# Fitting a nanobody to the helices of OmpH

A lysine projects from a helical surface of our target, a bacterial OmpH family outer membrane protein. It offers a binder both a charged tip and a greasy stem, in a site that mixes glutamates with hydrophobic residues.

The target sequence: MKKLLYFMISLLICSTLSANEIGFIDTELVFQKAKFVQKFRENFSEKEKEFNKLIEKKSKKIEEAIAKKKPEEDIRKMVSKRDEELEPKKQELMQYEMSFRQNFLLNITSTAKKVAEELGIDMVIDKQIVYFGGFDLTDLVIERLNK

The starting binder, a 126-residue nanobody: QVQLVESGGGLVQAGGSLRLSCAASGRTFSINAMGWYRQAPGKQRELVAAITSSGSTIYGDFVKGRFTISRGNAKNTVYLQMNSLSVEDTAVYYCAAATKYSALGGYQGPEKYDYWGQGTQVTVSS

Computed backbone of the complex, before any changes:
Amino acid sequence: MKKLLYFMISLLICSTLSANEIGFIDTELVFQKAKFVQKFRENFSEKEKEFNKLIEKKSKKIEEAIAKKKPEEDIRKMVSKRDEELEPKKQELMQYEMSFRQNFLLNITSTAKKVAEELGIDMVIDKQIVYFGGFDLTDLVIERLNK
Amino acid sequence: QVQLVESGGGLVQAGGSLRLSCAASGRTFSINAMGWYRQAPGKQRELVAAITSSGSTIYGDFVKGRFTISRGNAKNTVYLQMNSLSVEDTAVYYCAAATKYSALGGYQGPEKYDYWGQGTQVTVSS
């Protein structure tokens, strides 16, 4: 009787422990290894190089004016004009990065949802808030994104 | 060449506040970001806060809203308002400046910064 009762209780515990399945993703690792992110990095790195060359070019006149000991008021005006001329491109780069970060979030969320549905996982969270447990979906999500 | 001079460090009681200042001189028109790092004895230098020329800010995780970085009107001075200080905040605080434009969180790592101040000691007593 006691052995059967313990067995039946064990079966009930096993069969009734339907926990919500939680997966997690290391979004930093996805950011590092996803090919579409690597492609964006390469493209953005070229834009950074071009912008830094533009900054250098427009700063050269200011450096020359300082070397010629031009009045401080003239130097301030040159700096202000340079900053004005650089601002449109700076804003363009900031918006390009922000747009990509939004696209990254959408892609990882969509892919994570598909992976989770296939595995019967109910919720996916970021690894940063995981102390222990859960299913690591990171490699599967990276593999899916890289197809 | 850019020179950075920190000020405002000192001794403060736990729960107290300090305001650090960093003044930049020299080729300040070339600065794209300025920030604060700290280093406690035996520990690695870690980001406290940074601010870009456009005003965007980032903070180290340990800050938890207690510190605020800001920039002066002339953009050559940055401030770090530190509130709710604890003994764990005891460290040398370094001002840093970066001359290259970067994005994608490129200002979090200390390697991006070309110029560093001498540091100012902050000591929080219990």
């Amino acid at each position: 009787m006691k052995k059967l009762l313990y067995f039946m209780i064990s079966l009930l515990i096993c069969s009734t422990l339907s926990a919500n399945e939680i997966g997690f993703i290391d979004t930093e690792l996805v950011f590092q290894k996803a090919k579409f992110v690597q492609k964006f990095r390469e493209n953005f790195s070229e834009k950074e190089k071009e912008f830094n060359k533009l900054i250098e070019k427009k700063s050269k006149k200011i450096e020359e004016a300082i070397a010629k000991k031009k009045p401080e008021e003239d130097i301030r005006k040159m700096v202000s004009k340079r900053d004005e001329e650089l601002e449109p491109k700076k804003q363009e780069l900031m918006q390009y990065e922000m747009s990509f970060r939004q696209n990254f979030l959408l892609n990882i969320t969509s892919t994570a949802k598909k992976v989770a549905e296939e595995l019967g996982i109910d919720m996916v969270i970021d690894k940063q808030i995981v102390y222990f447990g859960g299913f690591d979906l990171t490699d599967l999500v990276i593999e899916r994104l890289n197809k | 060449q850019v020179q950075l001079v920190e000020s405002g460090g000192g001794l403060v009681q736990a729960g107290g506040s300090l305001r650090l200042s960093c003044a930049a001189s020299g080729r300040t028109f070339s600065i794209n970001a300025m920030g604060w790092y700290r280093q406690a004895p035996g520990k690695q230098r870690e980001l406290v806060a940074a601010i870009t020329s456009s005003g965007s800010t980032i903070y180290g995780d340990f800050v938890k809203g207690r510190f605020t970085i800001s920039r002066g009107n002339a953009k050559n001075t940055v401030y770090l308002q530190m509130n709710s200080l604890s003994v764990e905040d005891t460290a040398v605080y370094y001002c840093a400046a970066a001359t290259k434009y970067s994005a994608l969180g490129g200002y979090q790592g200390p390697e991006k910064y070309d110029y560093w101040g001498q540091g100012t000691q902050v000591t929080v007593s219990s």

Nothing here comes from an experiment: structures and binding outcomes alike are computed. Numbering is sequential along each chain and follows no antibody scheme. Each candidate is made from, and compared with, the best design so far, called the baseline. Replacements are always in the binder.

## CDR3 and the surface around target Phe51

The first candidate, p.Leu104Val, shortens a residue whose backbone hydrogen-bonds to target Glu97. Predicted affinity is about unchanged, and the baseline stays. Val104 has no lasting target contact, and binder Tyr101 leaves target Glu48, suggesting that neither lost interaction is essential.

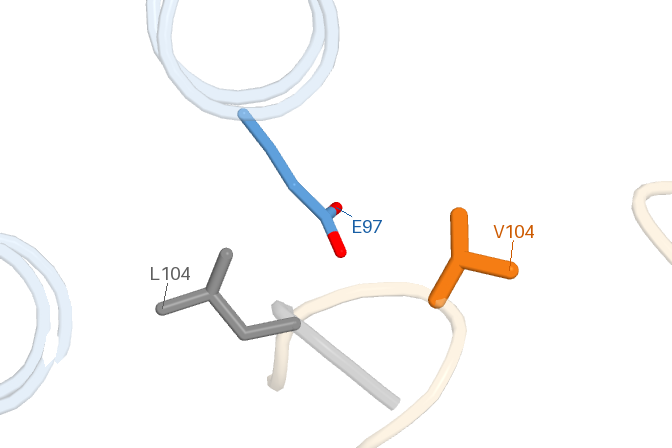
p.Leu104Val near target Glu97, with the old binder laid onto the new pose, the old side chain gray, the new one orange and target residues blue. In every panel, a dashed line is a polar contact in that particular model; the text counts only contacts that most of the models share.

Next, p.Tyr101Leu removes a ring that rests against target Glu48, Phe51 and Leu93 while its backbone bonds to Asn52. The predicted effect on binding is strongly negative, so tyrosine stays. No reliable pose emerges, perhaps because leucine cannot supply the ring's broad, flat surface.

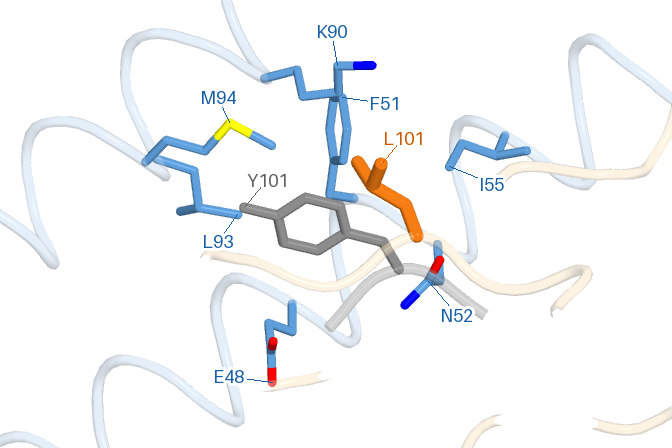
p.Tyr101Leu among target Glu48, Phe51, Asn52 and Leu93.

In p.Ser56Ala/p.Leu104Val, the shorter residue opposite target Glu97 is paired with a change to a CDR2 serine that grazes target Met94. This variant is predicted to engage about as strongly as the baseline and is not adopted. Ala56 makes no persistent contact. Val104 keeps the Glu97 bond this time, so that backbone interaction does not require leucine.

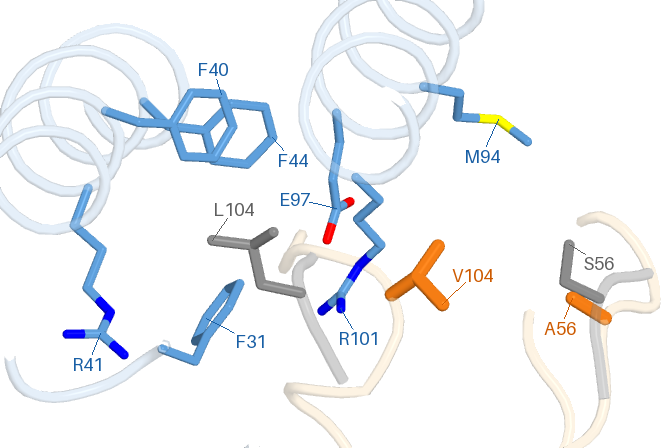
p.Ser56Ala/p.Leu104Val with target Phe44, Met94, Glu97 and Arg101.

The replacement p.Tyr101Phe takes the hydroxyl off the ring lying against target Glu48, Phe51 and Leu93. Predicted affinity improves, making this the baseline. Phe101 keeps Phe51, Leu93 and the Asn52 backbone bond, and trades Glu48 for target Lys90. A plain ring probably suits these greasy surroundings because burying a hydroxyl costs it its bonds to water.

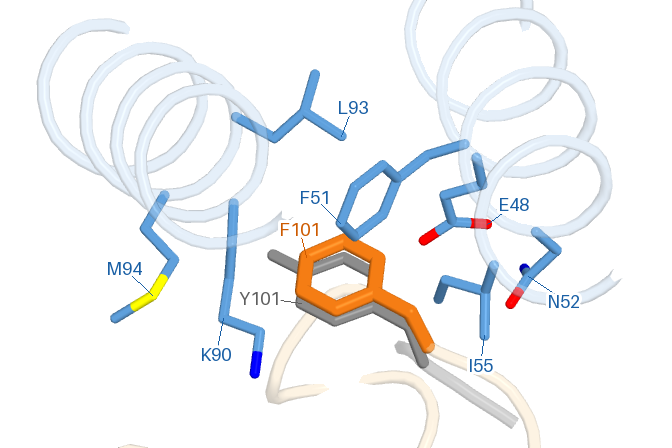
p.Tyr101Phe among target Phe51, Asn52, Lys90 and Leu93.

Flanking that ring, p.Lys100Phe/p.Ser102Ala changes a lysine that brushes target Asn52 and a serine that hydrogen-bonds to target Glu48. The computed effect is strongly negative, and the pair is dropped. The binder docks differently, with its Phe100 against target Phe31, Glu97, Phe100 and Arg101, while its Ala102 has no steady partner. The new packing apparently cannot make up for the original fit, though neither replacement can be blamed alone.

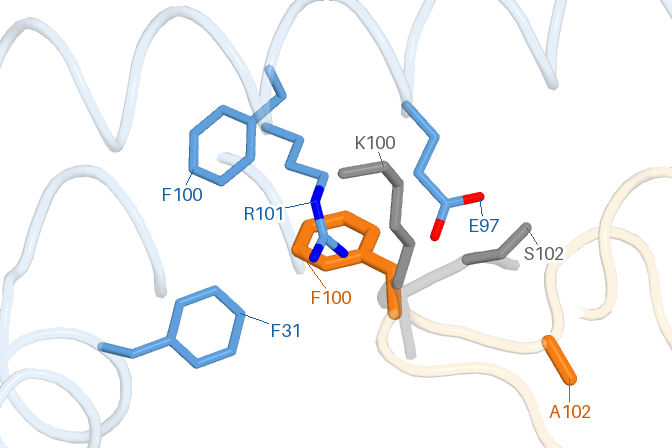
p.Lys100Phe/p.Ser102Ala near target Phe31, Glu97, Phe100 and Arg101, with the old binder laid onto the new pose.

## CDR1 and the helix carrying target Glu63

The candidate p.Ser30Asn lengthens a residue with no regular target contact. It is predicted to engage more strongly and becomes the baseline. Asn30 hydrogen-bonds to target Glu63, and binder Phe101 picks up target Phe44. The amide likely spans a gap that serine cannot.

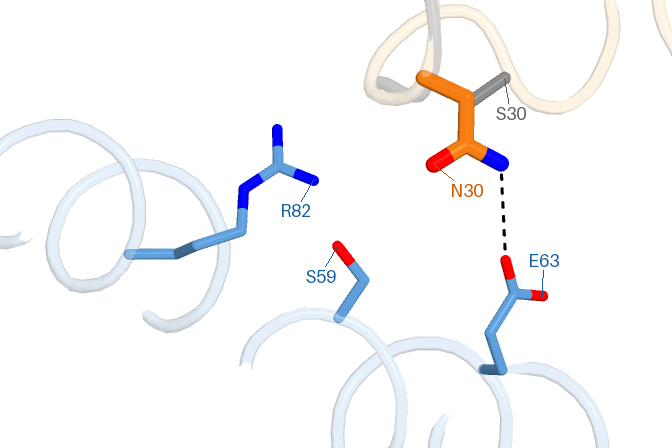
p.Ser30Asn with target Ser59, Glu63 and Arg82.

Then comes p.Phe29Tyr/p.Ser54Gln. Binder Phe29 nestles against target Ile62, Ile66 and Val79, with a backbone bond to Arg82, while Ser54 in CDR2 touches target Met94. Predicted affinity falls, so the baseline holds. Tyr29 keeps the same partners and Gln54 adds target Lys90, but Asn30 loses its bond to Glu63. A hydroxyl may be unwelcome in that hydrophobic patch, although this pair alone cannot show it.

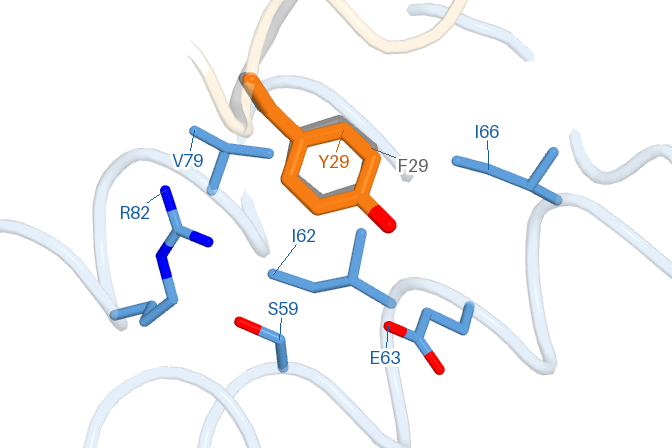
p.Phe29Tyr among target Ile62, Ile66, Val79 and Arg82.

## Back along CDR3

With p.Phe101Ile, a branched side chain replaces the ring touching target Phe44, Phe51, Lys90 and Leu93. The modelled effect is strongly negative, and phenylalanine remains. As with leucine, no dependable pose appears. Hydrophobicity alone seems insufficient here, and aromatic shape probably matters.

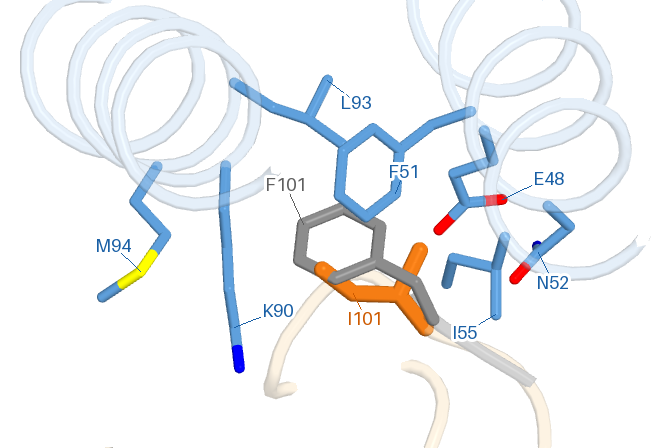
p.Phe101Ile among target Phe51, Lys90, Leu93 and Met94.

Further along, p.Gly106Met adds a side chain where the binder has no stable target contact. This variant is predicted to engage far less strongly and is discarded. Met106 finds no partner either, yet binder Asn30, Ser54 and Phe101 lose target Glu63, Met94 and Phe44, respectively. Local contacts do not explain this; the loop may need glycine's flexibility or small size.

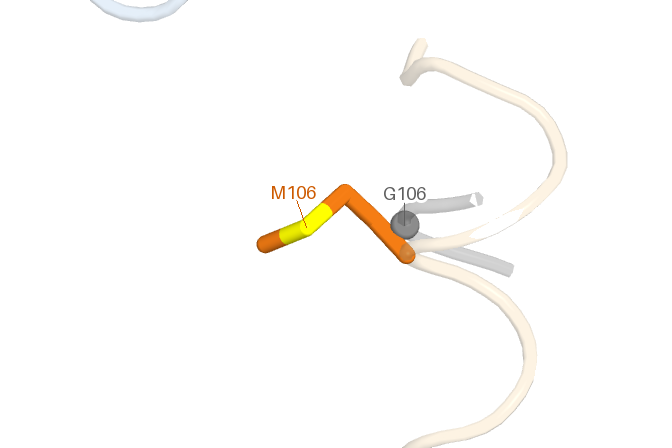
p.Gly106Met, with no target residue close enough to draw.

## CDR2 and target Lys90

On its own, p.Ser54Gln extends the serine resting on target Met94. Predicted affinity stays about level, leaving the baseline in place. Gln54 lies against target Lys90 and Met94 and hydrogen-bonds to Glu87 and Gln91, but binder Ser53 loses its Lys90 bond, so gains and losses may cancel. This also points to Tyr29 as the likelier problem in the earlier pair.

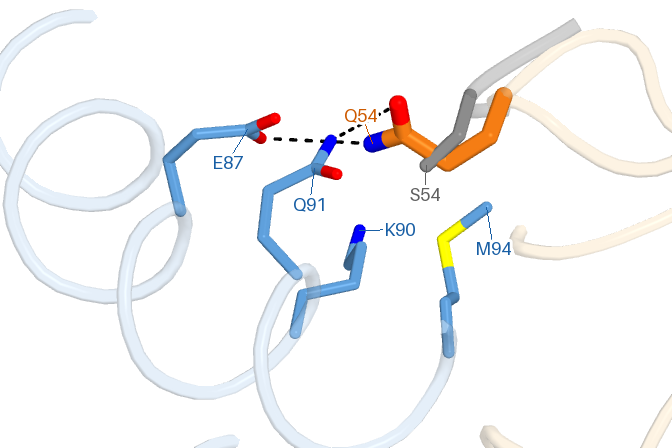
p.Ser54Gln with target Glu87, Lys90, Gln91 and Met94.

The candidate p.Ser53Asp/p.Ser54Gln repeats that replacement beside target Met94 and also changes the serine bonded to target Lys90. It is predicted to engage more strongly, and both replacements enter the baseline. Asp53 forms a salt bridge with Lys90, to which binder Asn32 now hydrogen-bonds. Gln54 touches Lys90 and Met94 and bonds to target Gln91. Since Gln54 alone is neutral, the gain probably comes from giving the lysine an opposite charge, possibly with the glutamine's help.

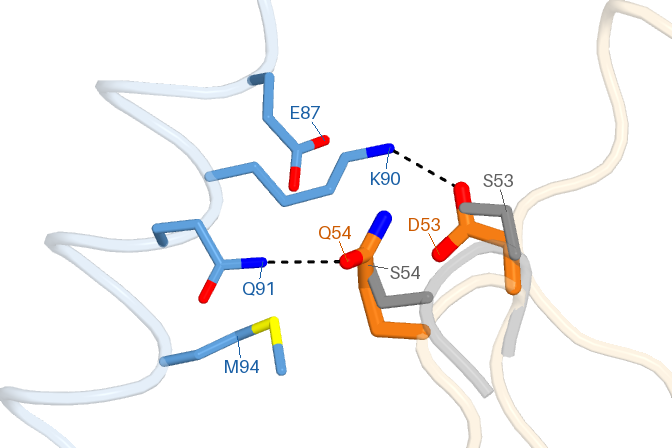
p.Ser53Asp/p.Ser54Gln with target Glu87, Lys90, Gln91 and Met94.

## Polar contacts in CDR1 and CDR3

The replacement p.Arg27Leu removes an arginine that lies against target Glu63 and forms a salt bridge with it. This variant is predicted to engage less strongly, so arginine stays. Leu27 settles on target Ile66, and binder Asn30 loses a hydrogen bond, here to target Ser59. The greasy contact seems a poor trade for the charge pair.

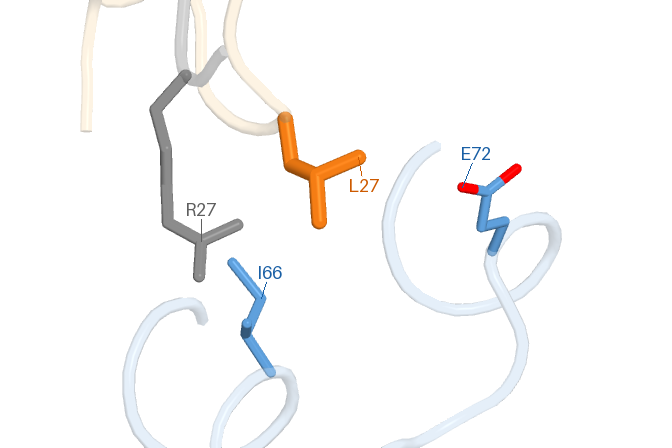
p.Arg27Leu near target Ile66 and Glu72, with the old binder laid onto the new pose.

In p.Asn32Gln/p.Ser102Tyr, the outgoing residues hydrogen-bond to target Lys90 and Glu48, respectively. Predicted affinity improves, and both replacements are carried forward. Gln32 preserves the Lys90 bond, while Tyr102 leans on Glu48 instead of bonding to it. The ring may cover more surface, or the longer amide may reach more comfortably; this candidate cannot separate the two.

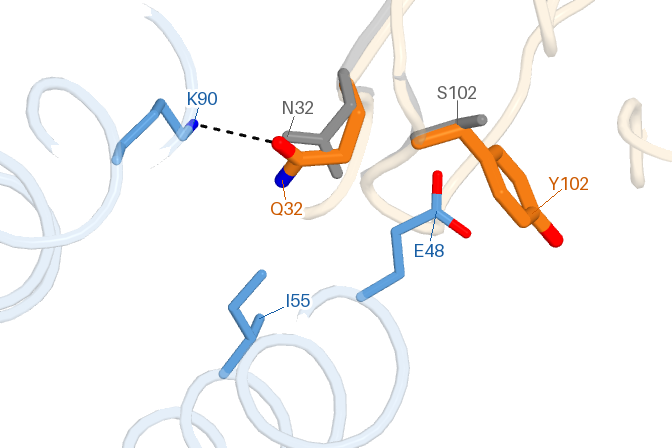
p.Asn32Gln/p.Ser102Tyr with target Glu48, Ile55 and Lys90.

## CDR3 beside target Glu97

The pair p.Leu104Trp/p.Pro110Ser changes the leucine whose backbone bonds to target Glu97 and a proline with no consistent target contact. The predicted effect is negative, and neither is kept. Trp104 retains the bond and reaches target Arg101, binder Ala103 gains Glu97, and Ser110 remains unengaged. However, binder Asn30 loses a bond to target Arg82, and binder Phe101 loses target Phe44. Added bulk may nudge the binder aside, or removing proline may loosen the loop.

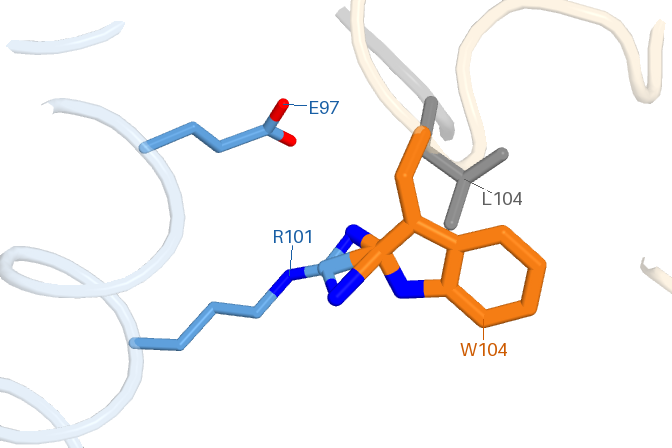
p.Leu104Trp beside target Glu97 and Arg101.

With p.Gln54Ser/p.Leu104Phe, the same leucine changes along with the glutamine contacting target Lys90, Gln91 and Met94. This variant is predicted to engage less strongly, and the baseline stands. Ser54 only skims Met94, while Phe104 keeps the Glu97 backbone bond. Again binder Ala103 gains Glu97 and binder Phe101 loses Phe44. That recurrence hints that a large ring at 104 shifts CDR3, though losing the glutamine's contacts may also count.

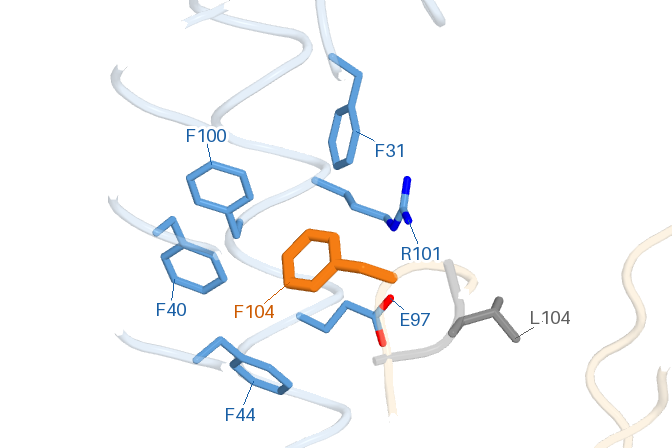
p.Leu104Phe among target Phe40, Phe44, Glu97 and Arg101.

## The whole interface

The best design overall is p.Ser30Asn/p.Asn32Gln/p.Ser53Asp/p.Ser54Gln/p.Tyr101Phe/p.Ser102Tyr. It is predicted to bind far better than the starting nanobody, with a confidently modelled interface.

Its sequence: QVQLVESGGGLVQAGGSLRLSCAASGRTFNIQAMGWYRQAPGKQRELVAAITDQGSTIYGDFVKGRFTISRGNAKNTVYLQMNSLSVEDTAVYYCAAATKFYALGGYQGPEKYDYWGQGTQVTVSS

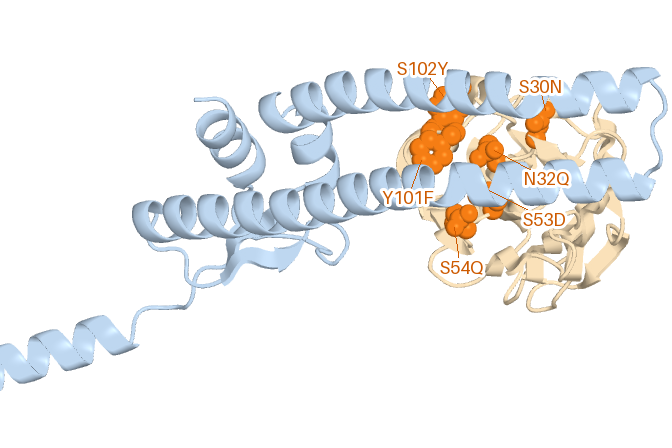
The final complex, with the target pale blue, the binder pale orange and side chains that differ from the start as orange spheres.

The predictions favor a phenylalanine at binder position 101, set among target Phe44, Phe51, Lys90, Leu93 and Met94. Tyrosine there does less well, and leucine and isoleucine do far worse. Phenylalanine also appears preferable to tyrosine at binder position 29, against target Ile62, Ile66 and Val79.

Around those rings, the predictions favor complementary charges backed by amides. Binder Asp53 pairs with target Lys90, accompanied by Gln32 and Gln54, while binder Arg27 and Asn30 hold target Glu63. Binder Tyr102 covers target Glu48, though its benefit is seen only together with Gln32. One possible repulsion, framework Asp61 near target Glu28, remains untested.

Elsewhere in CDR3, the predictions favor restraint: glycine rather than methionine at 106, and leucine or valine at 104, where the backbone makes the contact and large rings are suspect. They also argue against extra hydrophobic packing that costs a salt bridge or moves the binder out of its pose.